Nanobody replacements at a cytidine deaminase surface

This site on cytidine deaminase asks a binder to cover greasy side chains while accommodating the acids, amides and exposed backbone that lie among them, across a helix, strands and loops.

Target sequence: MDEQVKSKLLEAAAQALENAYSPYSGISVAAAVMDDRGRIFSGVNVENASLGLTICAERNAIARAVADGAKSIEAVLIISSIGAIPPCGACRQVIAEFAMPETPILLAFEGKIIEERTLGELLPDAFKLNRDKGRS

Starting nanobody: ELQLVESGGGLVQAGGSLTVSCAASGRTSRVVYTGWSRQAPGKERELVAGINSKGFLFYADTVKGRFTISRDNAKNTLYLQMNSLKPEDTAMYYCAAFVFDSSGKLAYYWGQGTQVTVSG

A model of the two together, with the target as the first chain:
């Protein structure tokens, strides 16, 4: 992946990070995703008093991208206030809906990319359904 | 640039209390988060407590209920009140800040650390 793209992803996620809504954990997380047209969308974690309703930064970023017409996700960067933390299992599945196994997942901390993984490394044999079921 | 200077470390008996502080000086645009980490000999550095830009508080499970982080924005000083100290709290305590500098670029700053030693 182009170093300029990595820098743009890091900048976008880091700019969003201060807006994280984390009154219960105090853990700030932001994500930036790049779509099939090279557009970058950011998201932050949004906690809820009912913790099961918390929406992670990656899912918020992907939802923004899809709402704006993205067909696929080509890269994901995650930055957090507590470390280079990989996405949780639910977020890995959401990424897999829109991304190929070779899609880079960048983990950042302290303003630096610490680790580069692929989706396939984080979620081998991702659950999928046959997309031809809903014929129009 | 931002400089962070910790103070208040020392030797304390198990069950005792200690407050460490971190004075910040220099120019920044705004703080994204700030907090305390610690490193015991032979161990990895671990985050202990933090405050983000909205004032939301983080505490590691090992210190919840015993430690209190606070910030005095007028004095640019971050505090960690440590109560019910245990020997396993012995470590070098570092403050850190993740900020936007005056040019809008992200920067991360650490202090030199202050030693806390809990005996007994």
């Amino acid at each position: 992946m182009d170093e300029q793209v990595k820098s743009k992803l890091l900048e976008a996620a880091a700019q969003a990070l201060e807006n994280a809504y984390s009154p219960y954990s105090g853990i700030s997380v932001a994500a930036a995703v790049m779509d099939d047209r090279g557009r970058i969308f950011s998201g932050v974690n949004v906690e809820n008093a009912s913790l099961g309703l918390t929406i992670c930064a990656e899912r918020n970023a992907i939802a923004r991208a899809v709402a704006d017409g993205a067909k696929s996700i080509e890269a994901v960067l995650i930055i957090s206030s507590i470390g280079a933390i990989p996405p949780c299992g639910a977020c890995r599945q959401v990424i897999a809906e829109f991304a190929m196994p070779e899609t880079p997942i960048l983990l950042a901390f302290e303003g630096k990319i610490i680790e580069e993984r692929t989706l396939g490394e984080l979620l081998p044999d991702a659950f999928k359904l046959n997309r031809d079921k809903g014929r129009s | 640039e931002l400089q962070l200077v910790e103070s208040g470390g020392g030797l304390v008996q198990a069950g005792g209390s200690l407050t460490v502080s971190c004075a910040a000086s220099g120019r920044t645009s705004r703080v994204v988060y700030t907090g305390w980490s610690r490193q015991a000999p032979g161990k990895e550095r671990e985050l202990v407590a933090g405050i983000n830009s909205k004032g939301f508080l983080f505490y590691a499970d090992t210190v919840k209920g015993r430690f209190t982080i606070s910030r005095d924005n007028a004095k640019n000083t971050l505090y960690l009140q440590m109560n019910s100290l245990k020997p396993e709290d012995t470590a070098m305590y570092y403050c850190a800040a993740f900020v936007f500098d005056s040019s809008g670029k992200l920067a991360y700053y650490w202090g030199q650390g202050t030693q806390v030693t809990v005996s007994g």

Residues are numbered sequentially along each chain, without an antibody numbering scheme. All structures and outcomes here are computed, and none is measured. Each mutant is built on and compared with the current lead, the best design so far, initially the starting nanobody.

Problem. Binder Y33, in CDR1, rests against target S81. What is the predicted binding verdict on Y33F?

Solution. Strongly unfavorable: binding is predicted to be much weaker. The mutant cannot be placed reliably on the target. The lost hydroxyl seems to matter, although Y33 shows no hydrogen bond to the target that would explain why.

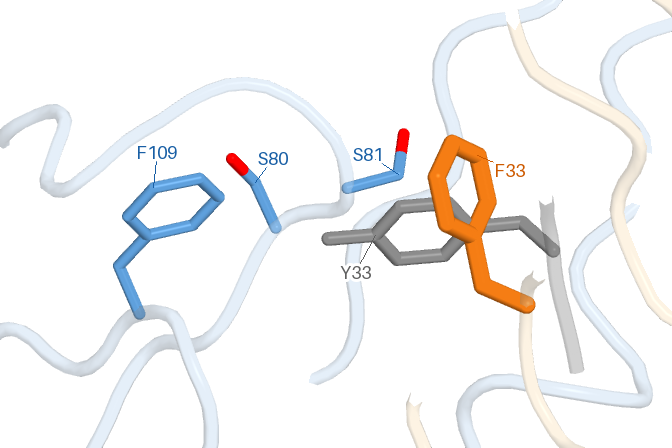
Y33F near target S80, S81 and F109, with the old side chain gray, the new one orange and target residues blue. Throughout, dashed lines are the polar contacts of just the one model drawn; the text counts only contacts that most of the models share.

Problem. In CDR2, binder L57 shares a backbone hydrogen bond with target G26, and binder F58 lies against target G26, I27 and I82. Which is predicted to bind more strongly, the L57V/F58Y mutant or the current lead?

Solution. The mutant is predicted to be stronger and becomes the current lead. Y58 keeps the same partners, while V57 only grazes target S25 and G26. A hydroxyl may suit the edge of this greasy patch, but neither replacement can be credited alone.

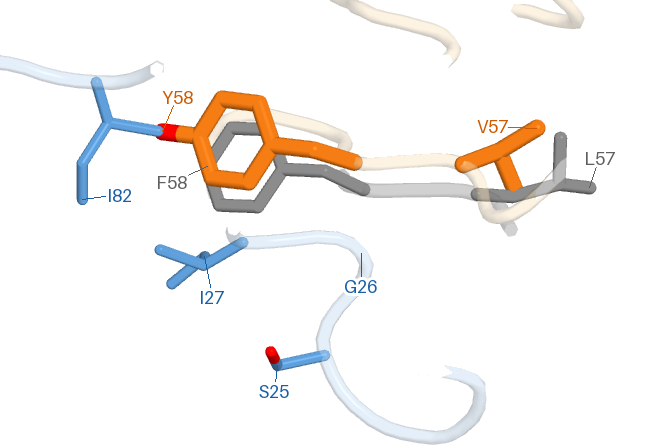
F58Y and L57V near target S25, G26, I27 and I82.

Problem. Binder V32, in CDR1, touches L17 and E18 on the target helix. Does V32I bring about stronger predicted binding?

Solution. Yes, stronger binding is predicted, and I32 is carried forward. It meets the same residues, and its extra carbon probably fills the space beside target L17 more snugly.

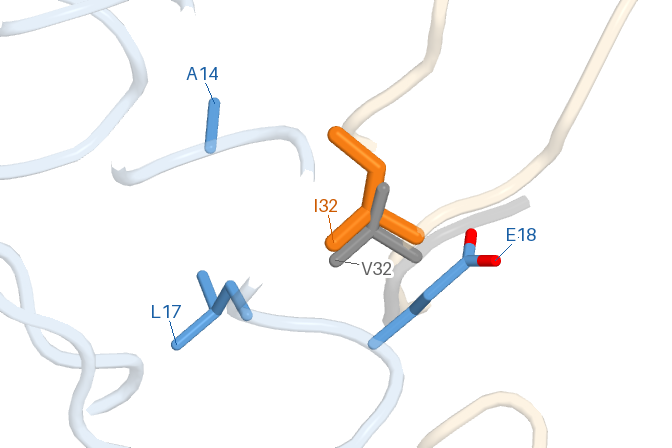
V32I near target A14, L17 and E18.

Problem. Binder F56, in CDR2, covers target loop residues Y21, S22 and P23. Where does prediction sort F56L: stronger binder, weaker binder or no change?

Solution. It is predicted to be a far weaker binder and is dropped. No trustworthy bound arrangement emerges. Leucine is also hydrophobic, so the target's tyrosine and proline plausibly favor a flat aromatic face.

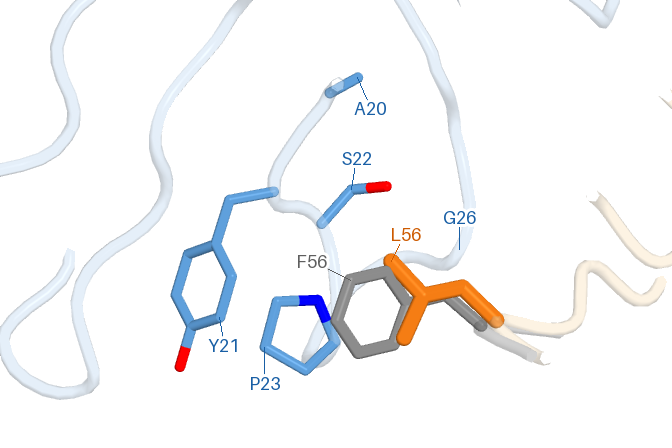
F56L near target Y21, S22 and P23.

Problem. Binder Y33 now touches target L17 and S81, while binder F56 covers target Y21 through P23. How does Y33N with F56P alter modelled recognition of the target?

Solution. Modelled recognition worsens. Both new residues make only glancing contact. Binder I32, S53 and K54 lose contacts at target E18 and N19, although binder R30 and N52 gain hydrogen bonds to the helix backbone. Removing both aromatic rings probably shifts the interface, with each replacement's share unknown.

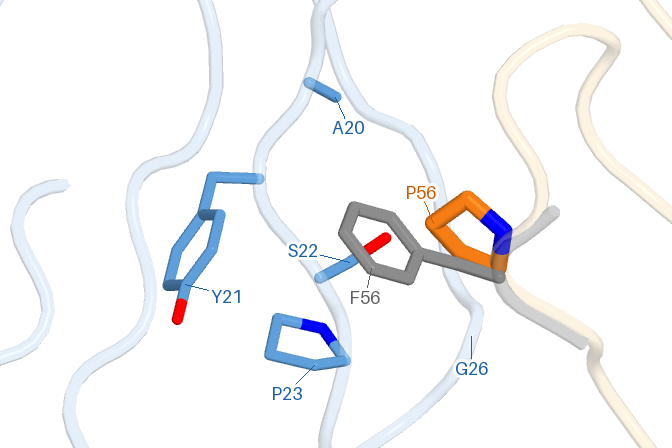
F56P near target Y21, S22, P23 and G26.

Problem. Binder F100, in CDR3, leans on target A14 and Q15. Is F100Y expected to hurt binding?

Solution. Yes, predicted binding suffers. Y100 still touches Q15 and hydrogen-bonds to its backbone, but leaves A14. The new bond may not repay the cost of stripping water from a hydroxyl held against the helix.

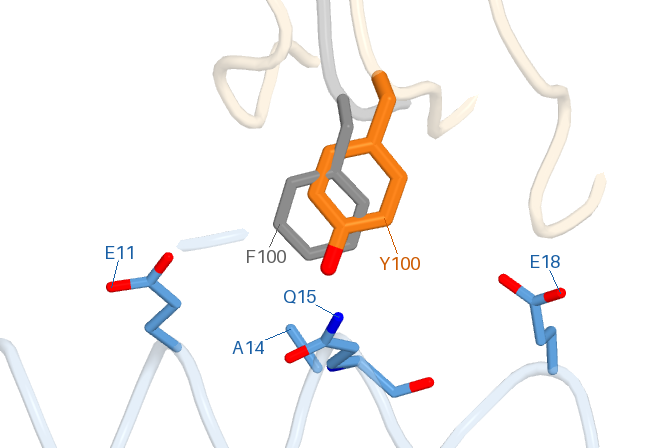
F100Y near target E11, A14, Q15 and E18.

Problem. Binder S53, in CDR2, hydrogen-bonds to the backbone of target E18. What is the computed verdict on S53L?

Solution. Unfavorable: computed binding is weaker. Leucine rests against E18 without that bond, while binder K54 gains one to the backbone of target N19. A bulky, nonpolar side chain probably fits poorly in this polar spot.

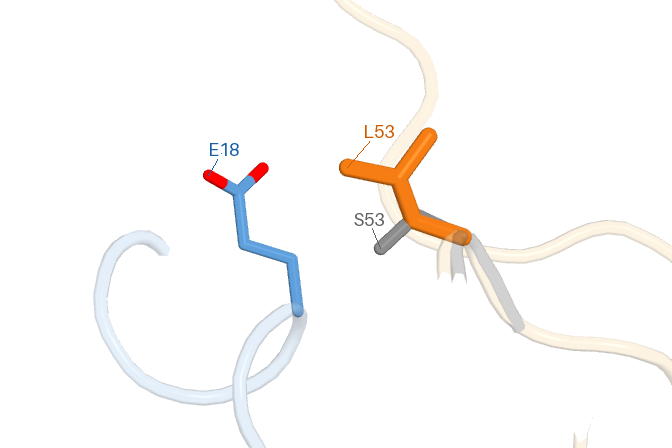
S53L beside target E18.

Problem. Binder K54, in CDR2, lies along target N19. How does K54R rank against the current lead in predicted binding?

Solution. They look equivalent, so lysine stays. Arginine keeps the contact and adds a hydrogen bond to the N19 backbone, which may merely replace a bond to water.

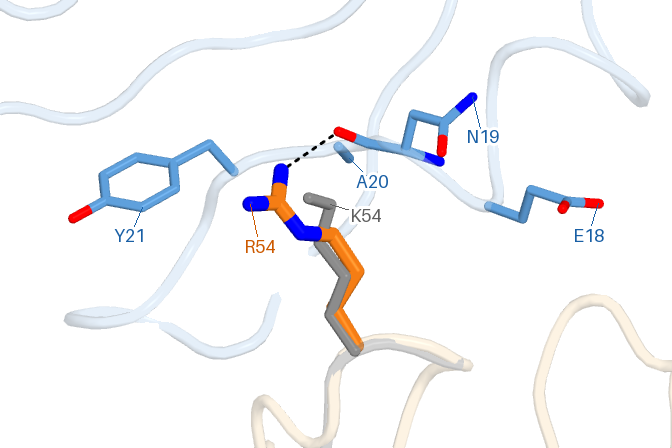
K54R near target E18, N19, A20 and Y21.

Problem. Binder F56 covers target Y21 through P23, and binder F100 meets target A14 and Q15. Does F56A with F100I strengthen predicted binding?

Solution. No, predicted binding weakens. A56 only brushes the target loop, and I100 retains Q15 alone. Binder N52 gains a hydrogen bond to target S22, while binder L106 leaves target L10. Losing the ring at 56 is a plausible cause, but F100I may contribute.

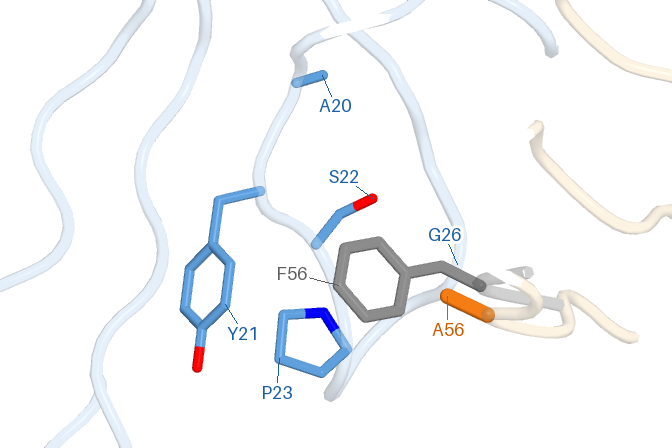
F56A near target Y21, S22, P23 and G26.

Problem. Binder V57 skims target S25 and G26, while binder Y58 sits against target G26, I27 and I82. Is V57R with Y58N predicted to give a stronger binder, a weaker binder or no change?

Solution. A weaker binder, by prediction. R57 remains peripheral, and N58 keeps G26 and I27 but loses I82. Asparagine seems too short and polar to span the isoleucines, though an effect of arginine cannot be excluded.

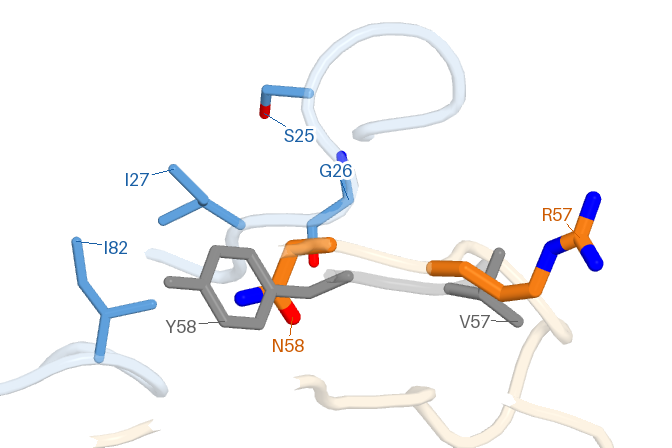
Y58N and V57R near target S25, G26, I27 and I82.

Problem. Binder L106, in CDR3, contacts L10 and A14 on the target helix. How does L106F alter modelled recognition?

Solution. Modelled recognition improves, and this mutant becomes the current lead. F106 keeps both partners and also reaches target E11 and G111. The broader ring probably bridges the helix and the neighboring loop.

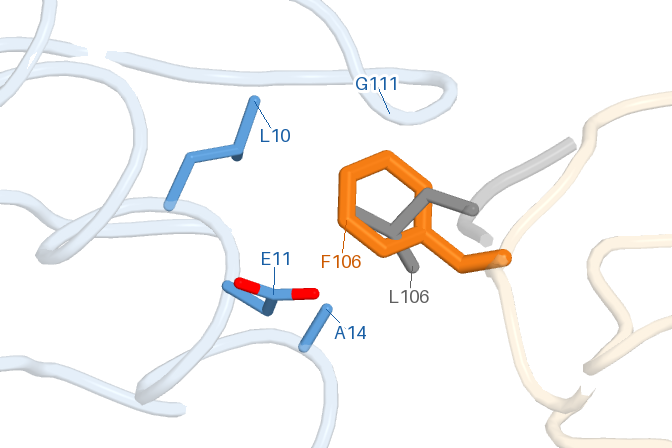
L106F near target L10, E11, A14 and G111.

Problem. Binder S29, in CDR1, has no lasting contact with the target. Would S29L harm predicted binding?

Solution. No, it is essentially neutral in prediction and is not kept. L29 also finds no steady partner, which may explain the indifference. Elsewhere, binder S53 loses its bond to target E18, binder F100 leaves target Q15, and binder F106 trades target L10 for Q15.

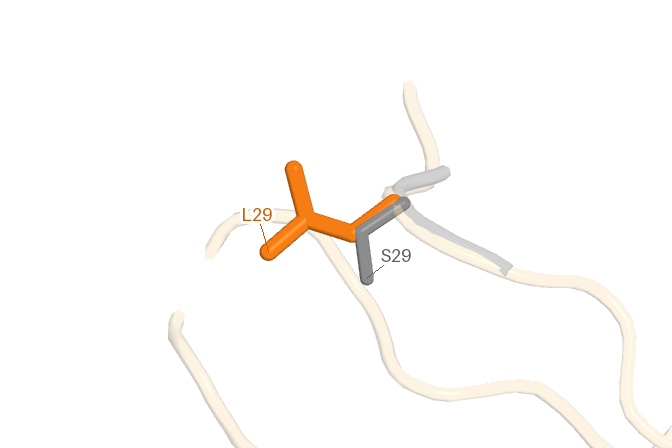
S29L, with no target residue close enough to be drawn.

Problem. Binder V57 lightly touches target S25 and G26, and binder G104, in CDR3, just reaches target Q15. What is the predicted verdict on V57T with G104V?

Solution. Indifferent: predicted binding hardly changes, and the current lead stands. T57 keeps the faint contacts, V104 has no consistent partner, and binder F100 leaves target Q15. Both replaced positions seem marginal to the interface.

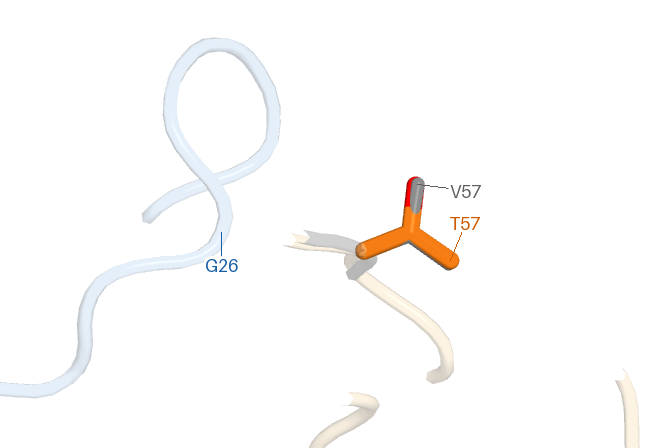
V57T beside target G26.

Problem. Binder I32 nestles against target L17 and E18. Which is expected to bind more strongly, the I32F mutant or the current lead?

Solution. The current lead, by a wide predicted margin. F32 touches E18 but loses L17, and binder S53 loses its bond to target E18. The ring is probably too large for a space that isoleucine fills better than valine.

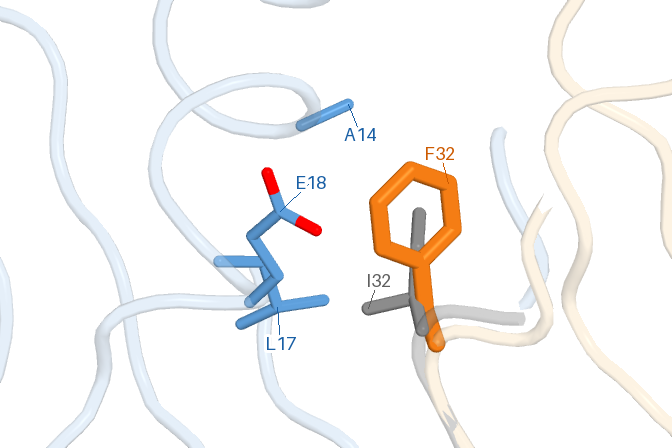
I32F near target A14, L17 and E18.

Problem. Binder F56 lies over target Y21 through P23, and binder F100 over target A14 and Q15. Does F56Y with F100K yield stronger computed binding?

Solution. No, computed binding about matches the current lead, which stays. Y56 keeps the loop contacts, while K100 exchanges packing for a hydrogen bond to Q15, perhaps an even trade. Binder F106 gains target Q15 but loses L10 and G111, and the bond from binder S53 disappears.

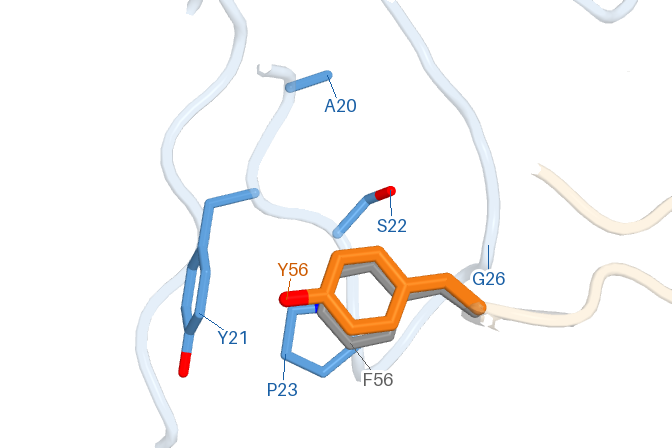
F56Y, from the double mutant, near target Y21, S22 and P23.

Problem. The current lead still has F56 against target Y21, S22 and P23. How does F56Y alone alter modelled recognition?

Solution. Modelled recognition is essentially unchanged, so phenylalanine stays. Y56 covers the same residues, suggesting that either ring serves. Binder K54 gains a bond to the target N19 backbone as binder S53 loses its bond to target E18. The similar outcomes with and without F100K imply that it too is roughly neutral.

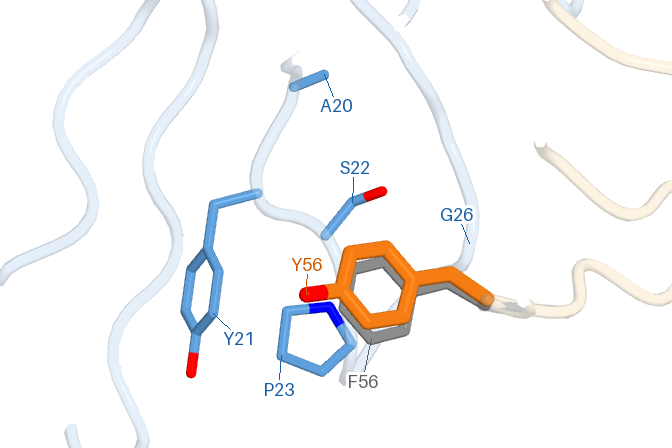
F56Y near target A20, Y21, S22, P23 and G26.

The best design overall carries V32I, L57V, F58Y and L106F. It is predicted to bind far better than the start, with a confidently modelled interface.

Final sequence: ELQLVESGGGLVQAGGSLTVSCAASGRTSRVIYTGWSRQAPGKERELVAGINSKGFVYYADTVKGRFTISRDNAKNTLYLQMNSLKPEDTAMYYCAAFVFDSSGKFAYYWGQGTQVTVSG

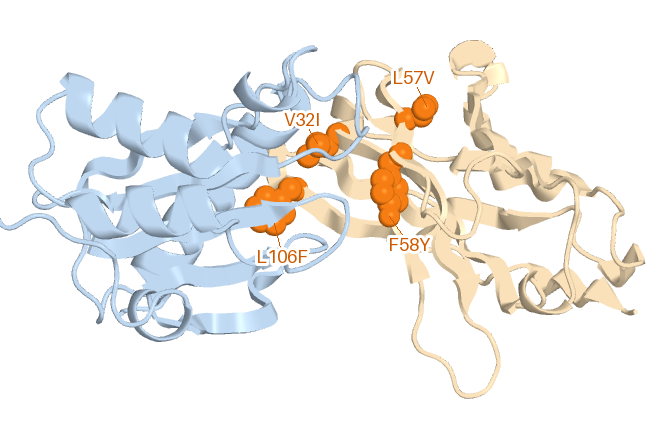
The whole final complex, with the target pale blue, the binder pale orange and side chains that differ from the start as orange spheres.

For this target, the predictions favor closely fitted hydrophobic and aromatic side chains. Against the target helix, they prefer isoleucine at binder position 32 and phenylalanine at 106. Binder position 33 does best with tyrosine, beside target L17 and S81, and position 56 with phenylalanine or tyrosine over target Y21 through P23. A ring at binder position 58 spans target I27 and I82, though its support comes only from paired replacements. Binder F98 and the salt bridge from binder R30 to target E18 also form part of the interface but are untested.

The predictions disfavor a ring at binder position 32, loss of the hydroxyl at 33, leucine in place of the small serine at 53, nonaromatic residues at 56, and tyrosine at 100, where phenylalanine or apparently lysine serves. Binder positions 29, 54, 57 and 104 look more tolerant. An added hydrogen bond does not by itself improve predicted binding here, and the fit of each side chain appears to count for more.